The target is a type II secretion system protein from unclassified Synechococcus.

Target sequence: MISSVILASAVTMSVQLSNSTVNGMQRMDQRARVDSAMAAHMEKIRDRAFEHLCIQGCDDSQLTQQLKYDLSKLKPLCETNSLGSSLVTGLQDTTRYNEDLTIPFNIKNKLETAGSTSSVTSVTITPIIIPTRNQINVTLSAGDTGQSVSTSIVPHAQGWCR

Starting binder: WRRRRDWDDYDDYFNDNDDEEMDKLRSQMRNMDGMSPENRFVLMHRFQRLQRKRRYKRRYKQRQQQLKQFQQQQQQQQLLLLHWLLWR

The predicted pose of the binder on its target:
């Protein structure tokens, strides 16, 4: 009789521990997917910073065109220390690009194979992009997971300021 | 609608095969001394971008492997506990 109560208690605790472990693993995978999304979005921003004010040679994988930036637009921006603000405008440009990189975006949790608890599967990543002189300070944050990445990005055209 | 994002785009970014691109970049870098300064700059930018991408892909894959190993250990421990309980 006492042995049966001890065994029932041990089985109950084991089931509860297993459920807690599964939830922890789902959160770790969600954090990994958020890390991936932030890294990829940051690389999109770096690519657009490379292309900012570029008139040719930025998308030439065979290197047959010489890299050129629009110096008539660039030099006033360099002189007024406003190249960073100009880049933020370029990050918001949806006419040349299909995407505004400065607005919040959501990611799915692909580990929800059953999809039954999808109300917790979505994470919003919010870019905060602050221009400072001839660069930008980018912070990507996911409030739901507490993750954050910050970096400074200088548009490559800045090397042509002189 | 244009401001919405495809949630799965970021998984595709890290799952693509970049070995051919890295080999091409390494080949181009062997000839850097014969390039214009502008083309050297473009090549270095592409190389640095690809190196960052590969470092992150390694970290992401390592994390996924650690998660899978942890899942297998938990399942083994549960099966051993159940087996022990059934044989008592």
């Amino acid at each position: 009789m006492i042995s049966s109560v001890i065994l029932a208690s041990a089985v109950t605790m084991s089931v509860q521990l297993s459920n807690s472990t599964v939830n922890g693993m789902q959160r770790m995978d969600q954090r990994a997917r958020v890390d991936s999304a932030m890294a990829a979005h940051m690389e999109k921003i770096r690519d657009r910073a490379f292309e900012h004010l570029c008139i040719q040679g930025c998308d030439d994988s065979q290197l047959t065109q010489q890299l050129k930036y629009d110096l008539s637009k660039l030099k006033p921006l360099c002189e007024t220390n406003s190249l960073g603000s100009s880049l933020v405008t370029g990050l918001q440009d949806t006419t040349r690009y299909n995407e505004d990189l400065t607005i919040p975006f959501n990611i799915k949790n692909k580990l929800e194979t059953a999809g039954s608890t999808s109300s917790v599967t979505s994470v919003t990543i919010t870019p905060i992009i602050i221009p400072t002189r001839n660069q930008i300070n980018v912070t990507l944050s996911a409030g739901d997971t507490g993750q954050s990445v910050s970096t400074s990005i200088v548009p490559h055209a800045q090397g042509w300021c002189r | 609608w244009r401001r919405r994002r495809d949630w799965d785009d970021y998984d595709d970014y890290f799952n693509d095969n970049d070995d051919e691109e890295m080999d091409k970049l390494r080949s181009q870098m062997r000839n850097m001394d014969g390039m214009s300064p502008e083309n050297r700059f473009v090549l270095m930018h592409r190389f640095q971008r690809l190196q960052r991408k590969r470092r992150y892909k390694r970290r992401y894959k390592q994390r996924q492997q650690q998660l899978k190993q942890f899942q297998q250990q938990q399942q083994q421990q549960q099966l051993l506990l159940l087996h022990w309980l059934l044989w008592r």

Every structure and every effect on binding described here is a computational prediction, not a measurement.

Q: The binder's Q71 rests against target M25. What does Q71I do?

A: The modelled interaction stays about the same, so the starting design remains the current lead. Isoleucine meets the same methionine, and making that contact more hydrophobic seems to add little.

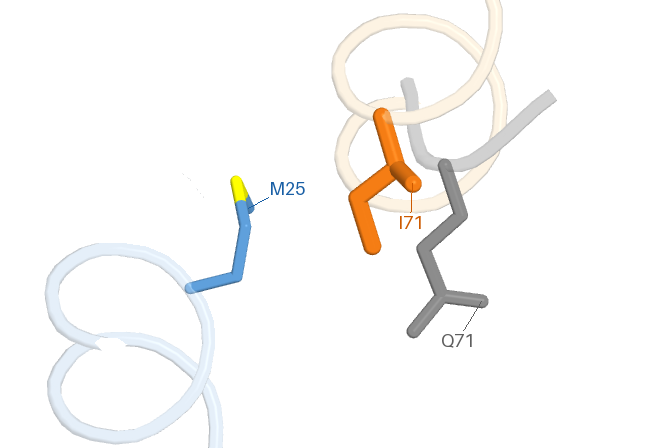
Q71I beside target M25, with the old side chain in gray, the new one in orange and the target's residues in blue. The close-ups each come from a single predicted structure, whose polar contacts are dashed; the description keeps to bonds found in a majority of the models.

Q: Binder Q28 hydrogen-bonds to the backbone of target S61. How does Q28L fare?

A: It weakens the modelled interaction, and Q28 stays. This candidate cannot be placed reliably on the target. Leucine's side chain cannot form the hydrogen bond, which is a plausible cause.

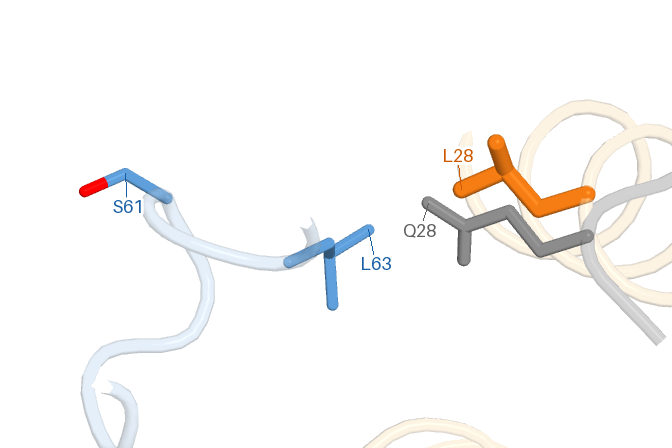
Q28L with target S61 and L63.

Q: What about N39R/R46D/Y56F? In the binder, N39 grazes the target loop around L63, R46 hydrogen-bonds to the backbone of target D60, and Y56 leans on target A39.

A: The modelled interaction gets weaker, and the swaps are dropped. No dependable pose emerges. Placing aspartate near the target's acidic D59 and D60 could cause repulsion, but the three swaps cannot be judged separately.

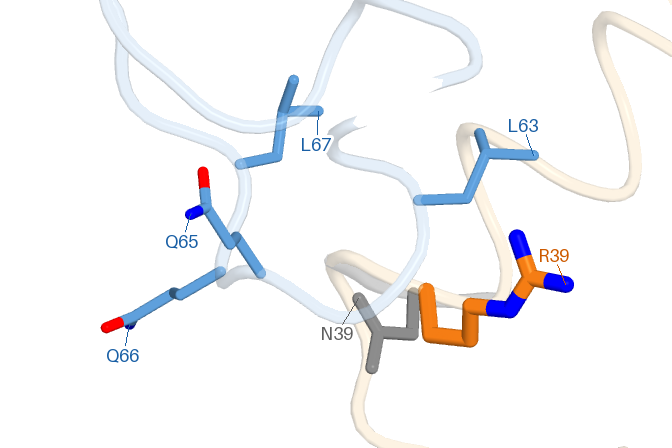
N39R with target L63, Q65, Q66 and L67.

Q: Binder F41 lies against target L67, H156 and W160. What happens with F41A?

A: The modelled interaction gets stronger, making this the current lead. Alanine only skims the target, but nearby binder H45 gains a hydrogen bond to target D47. Removing the bulky ring may let this part of the helix settle more favorably.

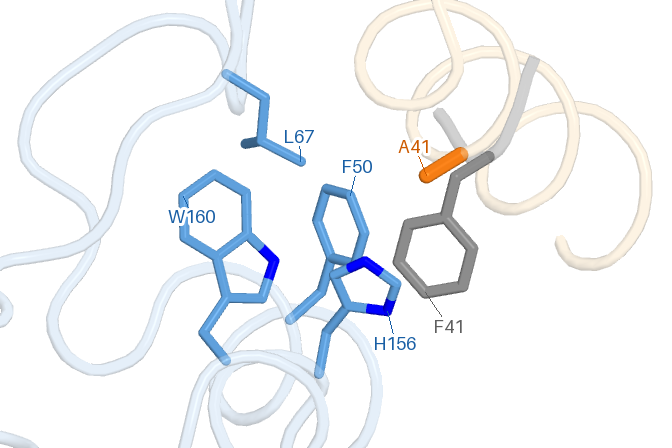
F41A among target F50, L67, H156 and W160.

Q: Binder R3 has no lasting target contact, while binder R46 touches target D60 and S61 and bonds to the D60 backbone. Does R3N/R46N matter?

A: The modelled interaction hardly changes, and neither swap is kept. N3 brushes target Y97 and E99, and N46 only brushes its old partners. The arginine's backbone hydrogen bond appears dispensable here.

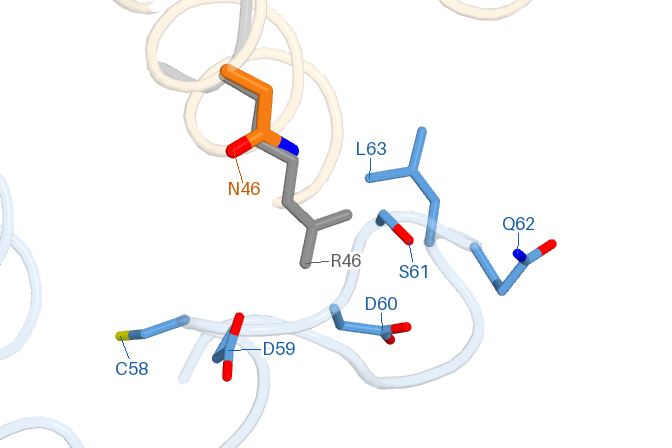
R46N beside the target loop from C58 to L63.

Q: Y13, on the binder's first helix, covers target A40. What comes of Y13R?

A: A weaker modelled interaction, so Y13 stays. Arginine still reaches A40, but the binder shifts. Its Y10 loses target A37, while its A41 and F70 pick up target H156 and T21, respectively. An aromatic ring probably suits the small, nonpolar alanine better than a flexible, charged chain does.

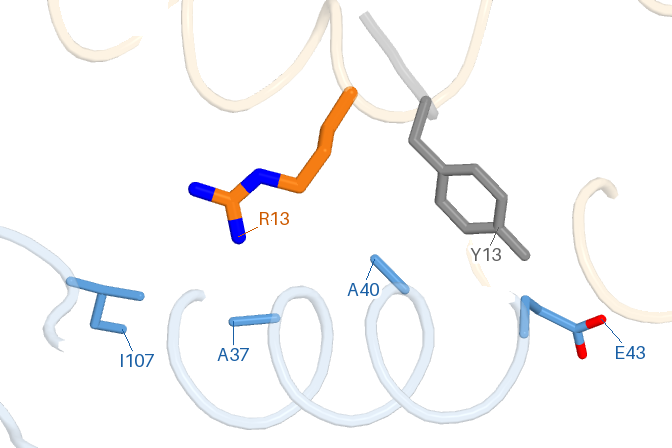
Y13R with target A37, A40, E43 and I107.

Q: With binder Y13 on target A40, and binder Y60 lightly touching target A32 and S36, how does Y13K/Y60I do?

A: The modelled interaction becomes far weaker, and the candidate is discarded without a trustworthy pose. The result fits the idea that position 13 tolerates positive charge poorly, though losing the ring at 60 may also contribute.

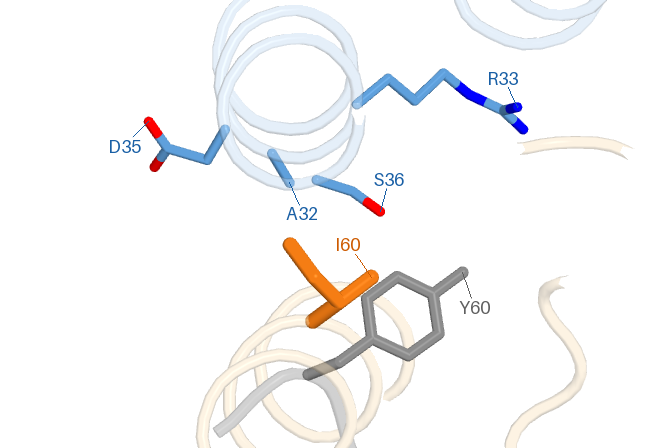
Y60I with target A32, R33, D35 and S36.

Q: Binder Q28 bonds to target S61, binder N39 grazes the same loop, and binder L67 sits against target M25, M28 and D29. What does Q28M/N39F/L67E bring?

A: The modelled interaction weakens, leaving the current lead in place. In a shifted pose, M28 of the binder meets target L63, F39 spreads over target L63 to Q66, and E67 keeps only target M28. Target E43 also trades its packing contact with binder R52 for one with binder Y13. Likely costs are the lost S61 bond and an acid placed beside methionines and an aspartate, though neither is isolated.

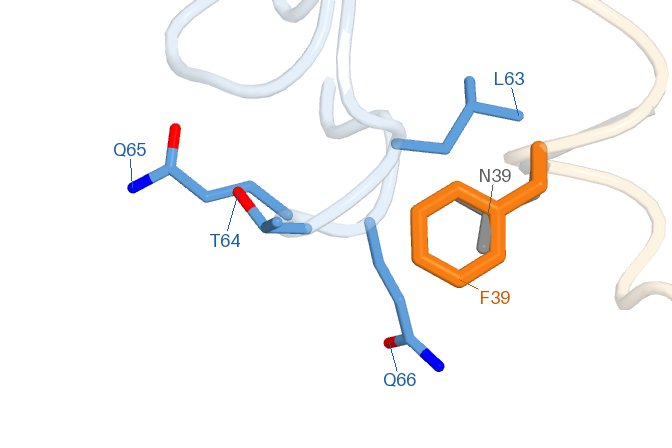
N39F with target L63, T64, Q65 and Q66.

Q: Binder E38 contacts target Q66, L67 and W160, and binder Y56 contacts target A39. Where does E38G/Y56D take things?

A: To a stronger modelled interaction, and both swaps join F41A in the current lead. The new residues make only glancing contact, but binder N39 now nestles against target L63 and hydrogen-bonds to its backbone. Trimming side chains may help a neighbor fit, although the credit cannot be divided.

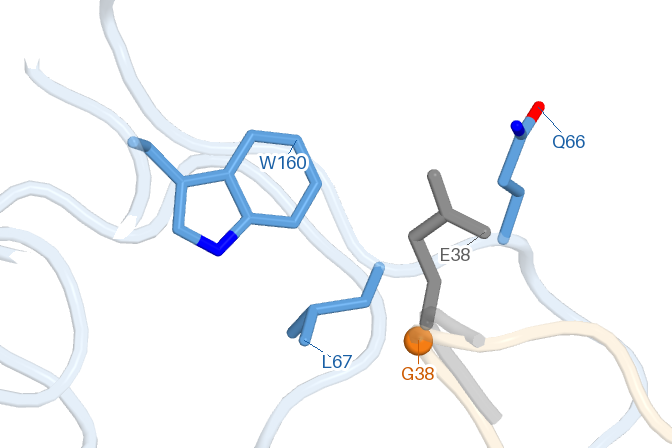
E38G with target Q66, L67 and W160.

Q: How about A41H/V42Y/R52D? Binder A41 skims target F50, L67 and H156, and binder V42 sits among target F50, L63 and L67. Binder R52 forms a salt bridge with target E43 while lying against the like-charged target R46.

A: The modelled interaction is far weaker, and nothing carries forward. With no reliable pose, the reasons are inferences: larger residues at 41 and 42 may crowd the hydrophobic patch, and aspartate at 52 may repel target E43.

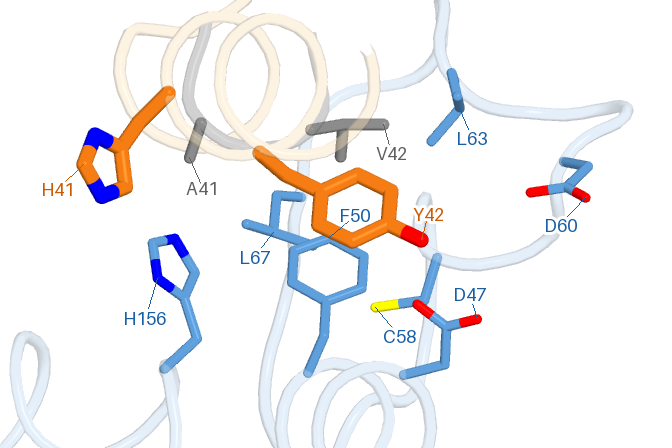
V42Y and A41H with target residues including F50, L63, L67 and H156.

Q: Binder W7 has no stable partner, and binder L67 touches target M25, M28 and D29. What is the effect of W7Y/L67I?

A: The modelled interaction holds about level, so the current lead stands. Y7 finds target F105 and I107, while I67 keeps target M28 and D29 but loses M25. These effects may be small, or may cancel.

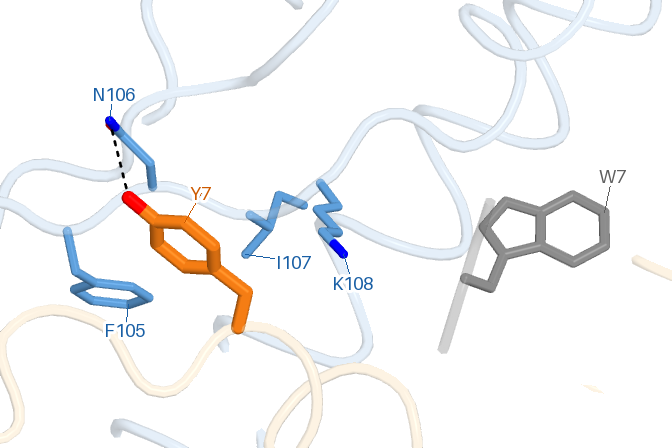
W7Y near target F105 to K108, with the old binder laid onto the new pose.

Q: What if the unanchored W7 changes along with binder Q74, which rests on target T21, in W7Y/Q74L?

A: There is little change in the modelled interaction, and neither swap is adopted. Y7 now lies against target A40 and K44, and L74 scarcely reaches T21. The tyrosine's change of partners suggests a mobile loop.

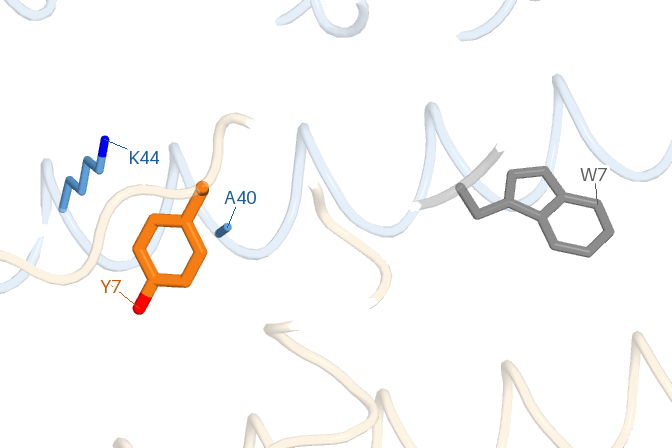
W7Y near target A40 and K44, with the old binder overlaid on the new pose.

Q: R5, in the binder's opening loop, makes no consistent target contact. Does R5K make a difference?

A: The modelled interaction is much as before, and R5 stays. Lysine finds no partner either. Far along the chain, binder L85 loses touch with target A10, at no evident cost.

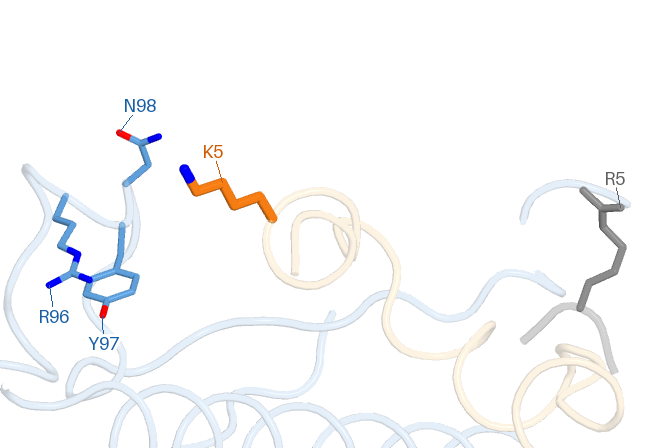
R5K near target R96, Y97 and N98, with the old binder laid onto the new pose.

Q: Binder R3 also lacks a regular partner. How does R3K compare?

A: It leaves the modelled interaction essentially unchanged and is not kept. Lysine preserves the charge and likewise fails to engage the target, which probably explains the tie.

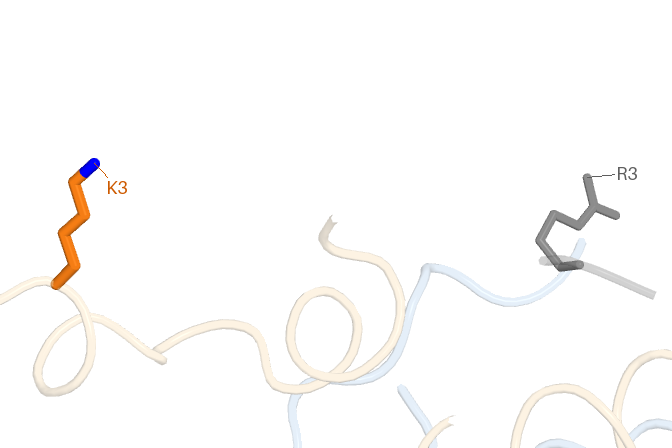
R3K with the old binder overlaid on the new pose and no target residue close enough to draw.

Q: What happens when these unattached binder residues change together, as R3K/W7Y?

A: The modelled interaction roughly matches that of the current lead, which stays. K3 remains free, Y7 meets target E99, and binder D56 settles against target A39. Yet another resting place for Y7 argues against a specific pocket.

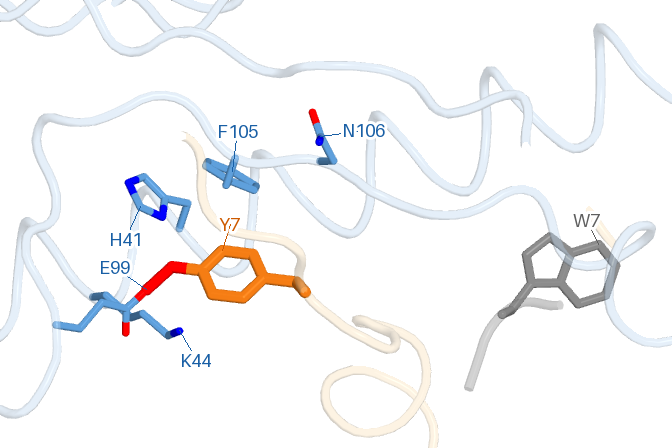
W7Y with target H41, K44, E99, F105 and N106, with the old binder laid onto the new pose.

Q: Binder F14 touches target S36, binder R63 touches target A32 and forms a salt bridge with target D35, and binder L82 has no lasting contact. What does F14I/R63Q/L82V do?

A: It strengthens the modelled interaction, and all three swaps enter the current lead. I14 still meets S36, Q63 keeps A32 without the salt bridge, and V82 remains unengaged. These contacts do not explain the gain.

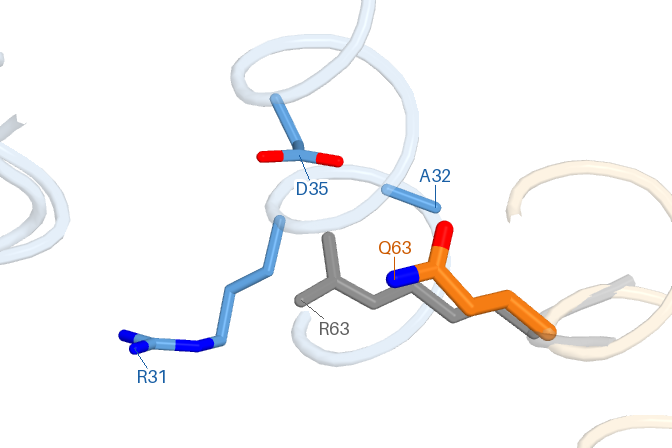
R63Q with target R31, A32 and D35.

Q: Binder R5 still has no settled contact. How does R5K behave in this background?

A: The modelled interaction neither gains nor loses appreciably, so arginine remains. As before, lysine has no steady hold on the target.

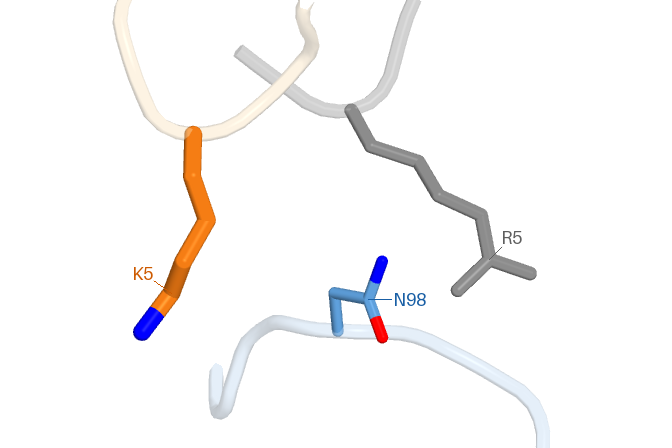
R5K near target N98, with the old binder overlaid on the new pose.

Q: Binder W7 now rests on target K44 and F105, binder D56 grazes target A39, and binder R88 has no regular partner. What follows from W7Y/D56Y/R88Q?

A: The modelled interaction gets weaker, and the swaps are set aside. Y7 keeps only K44, and Q88 stays free. Y56 lies across target D35, S36 and A39 and hydrogen-bonds to the backbone of target A32 and S36. Binder Y10 and Q78 gain contacts too.

However, binder R59 loses its salt bridge to target D35, and binder R52 and Q63 lose their packing against target E43 and A32, respectively. The restored ring may make its contacts at its neighbors' expense, though the other swaps could share the blame.

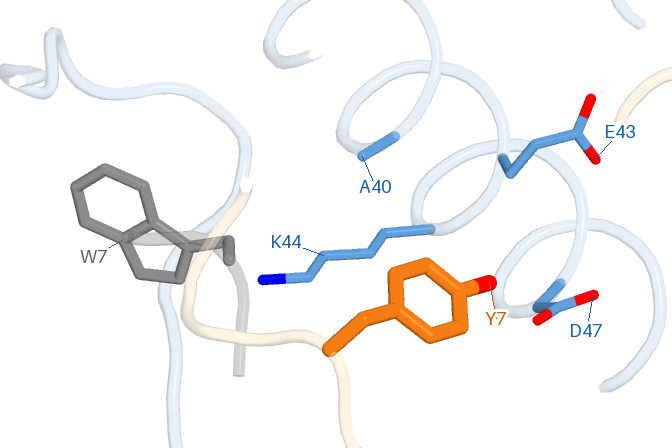
W7Y with target A40, E43, K44 and D47, with the old binder laid onto the new pose.

The best design overall carries F14I/E38G/F41A/Y56D/R63Q/L82V. Its interface is confidently predicted, and its modelled interaction is far stronger than the starting binder's.

Final binder: WRRRRDWDDYDDYINDNDDEEMDKLRSQMRNMDGMSPGNRAVLMHRFQRLQRKRRDKRRYKQQQQQLKQFQQQQQQQQLLLVHWLLWR

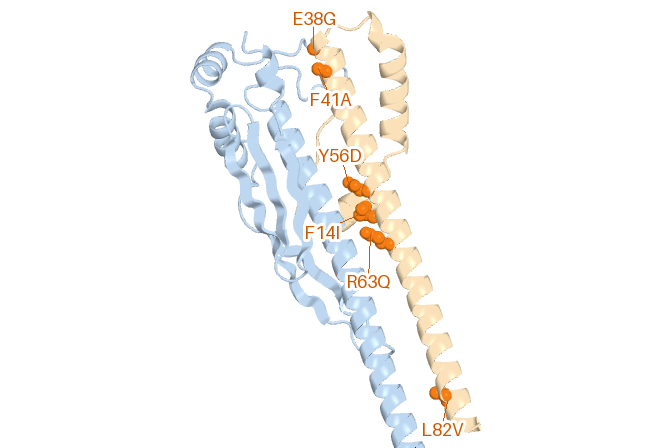
The final complex, with the target in pale blue, the binder in pale orange and the side chains that differ from the start as orange spheres.

For this target, the predictions favor a long binder helix that links two hydrophobic patches across an acidic stretch. At one end, the binder's compact V42 fits among target F50, L63 and L67. Toward the other, its nonpolar L67 and F70 cover target M25 and M28. Between them, hydrogen-bonding and basic side chains meet the acids: binder H45 and R49 pair with target D47, R52 with target E43, and R59 with target D35.

Beside that helix, the binder's aromatic Y10 and Y13 cover the target's alanine-rich surface from A37 to A40. The amides of binder Q28 and N39 bond to the target backbone at S61 and L63.

The predictions also favor small residues at binder positions 38, 41 and 56, with only 41 tested alone. They argue against positive charge at 13 and a nonpolar residue at 28. Evidence from combined swaps further cautions against bulk at 41 and 42 and acids at binder positions 46, 52 and 67. Conservative swaps in the opening loop offer little, and a side chain that touches more of the target does not necessarily improve predicted binding.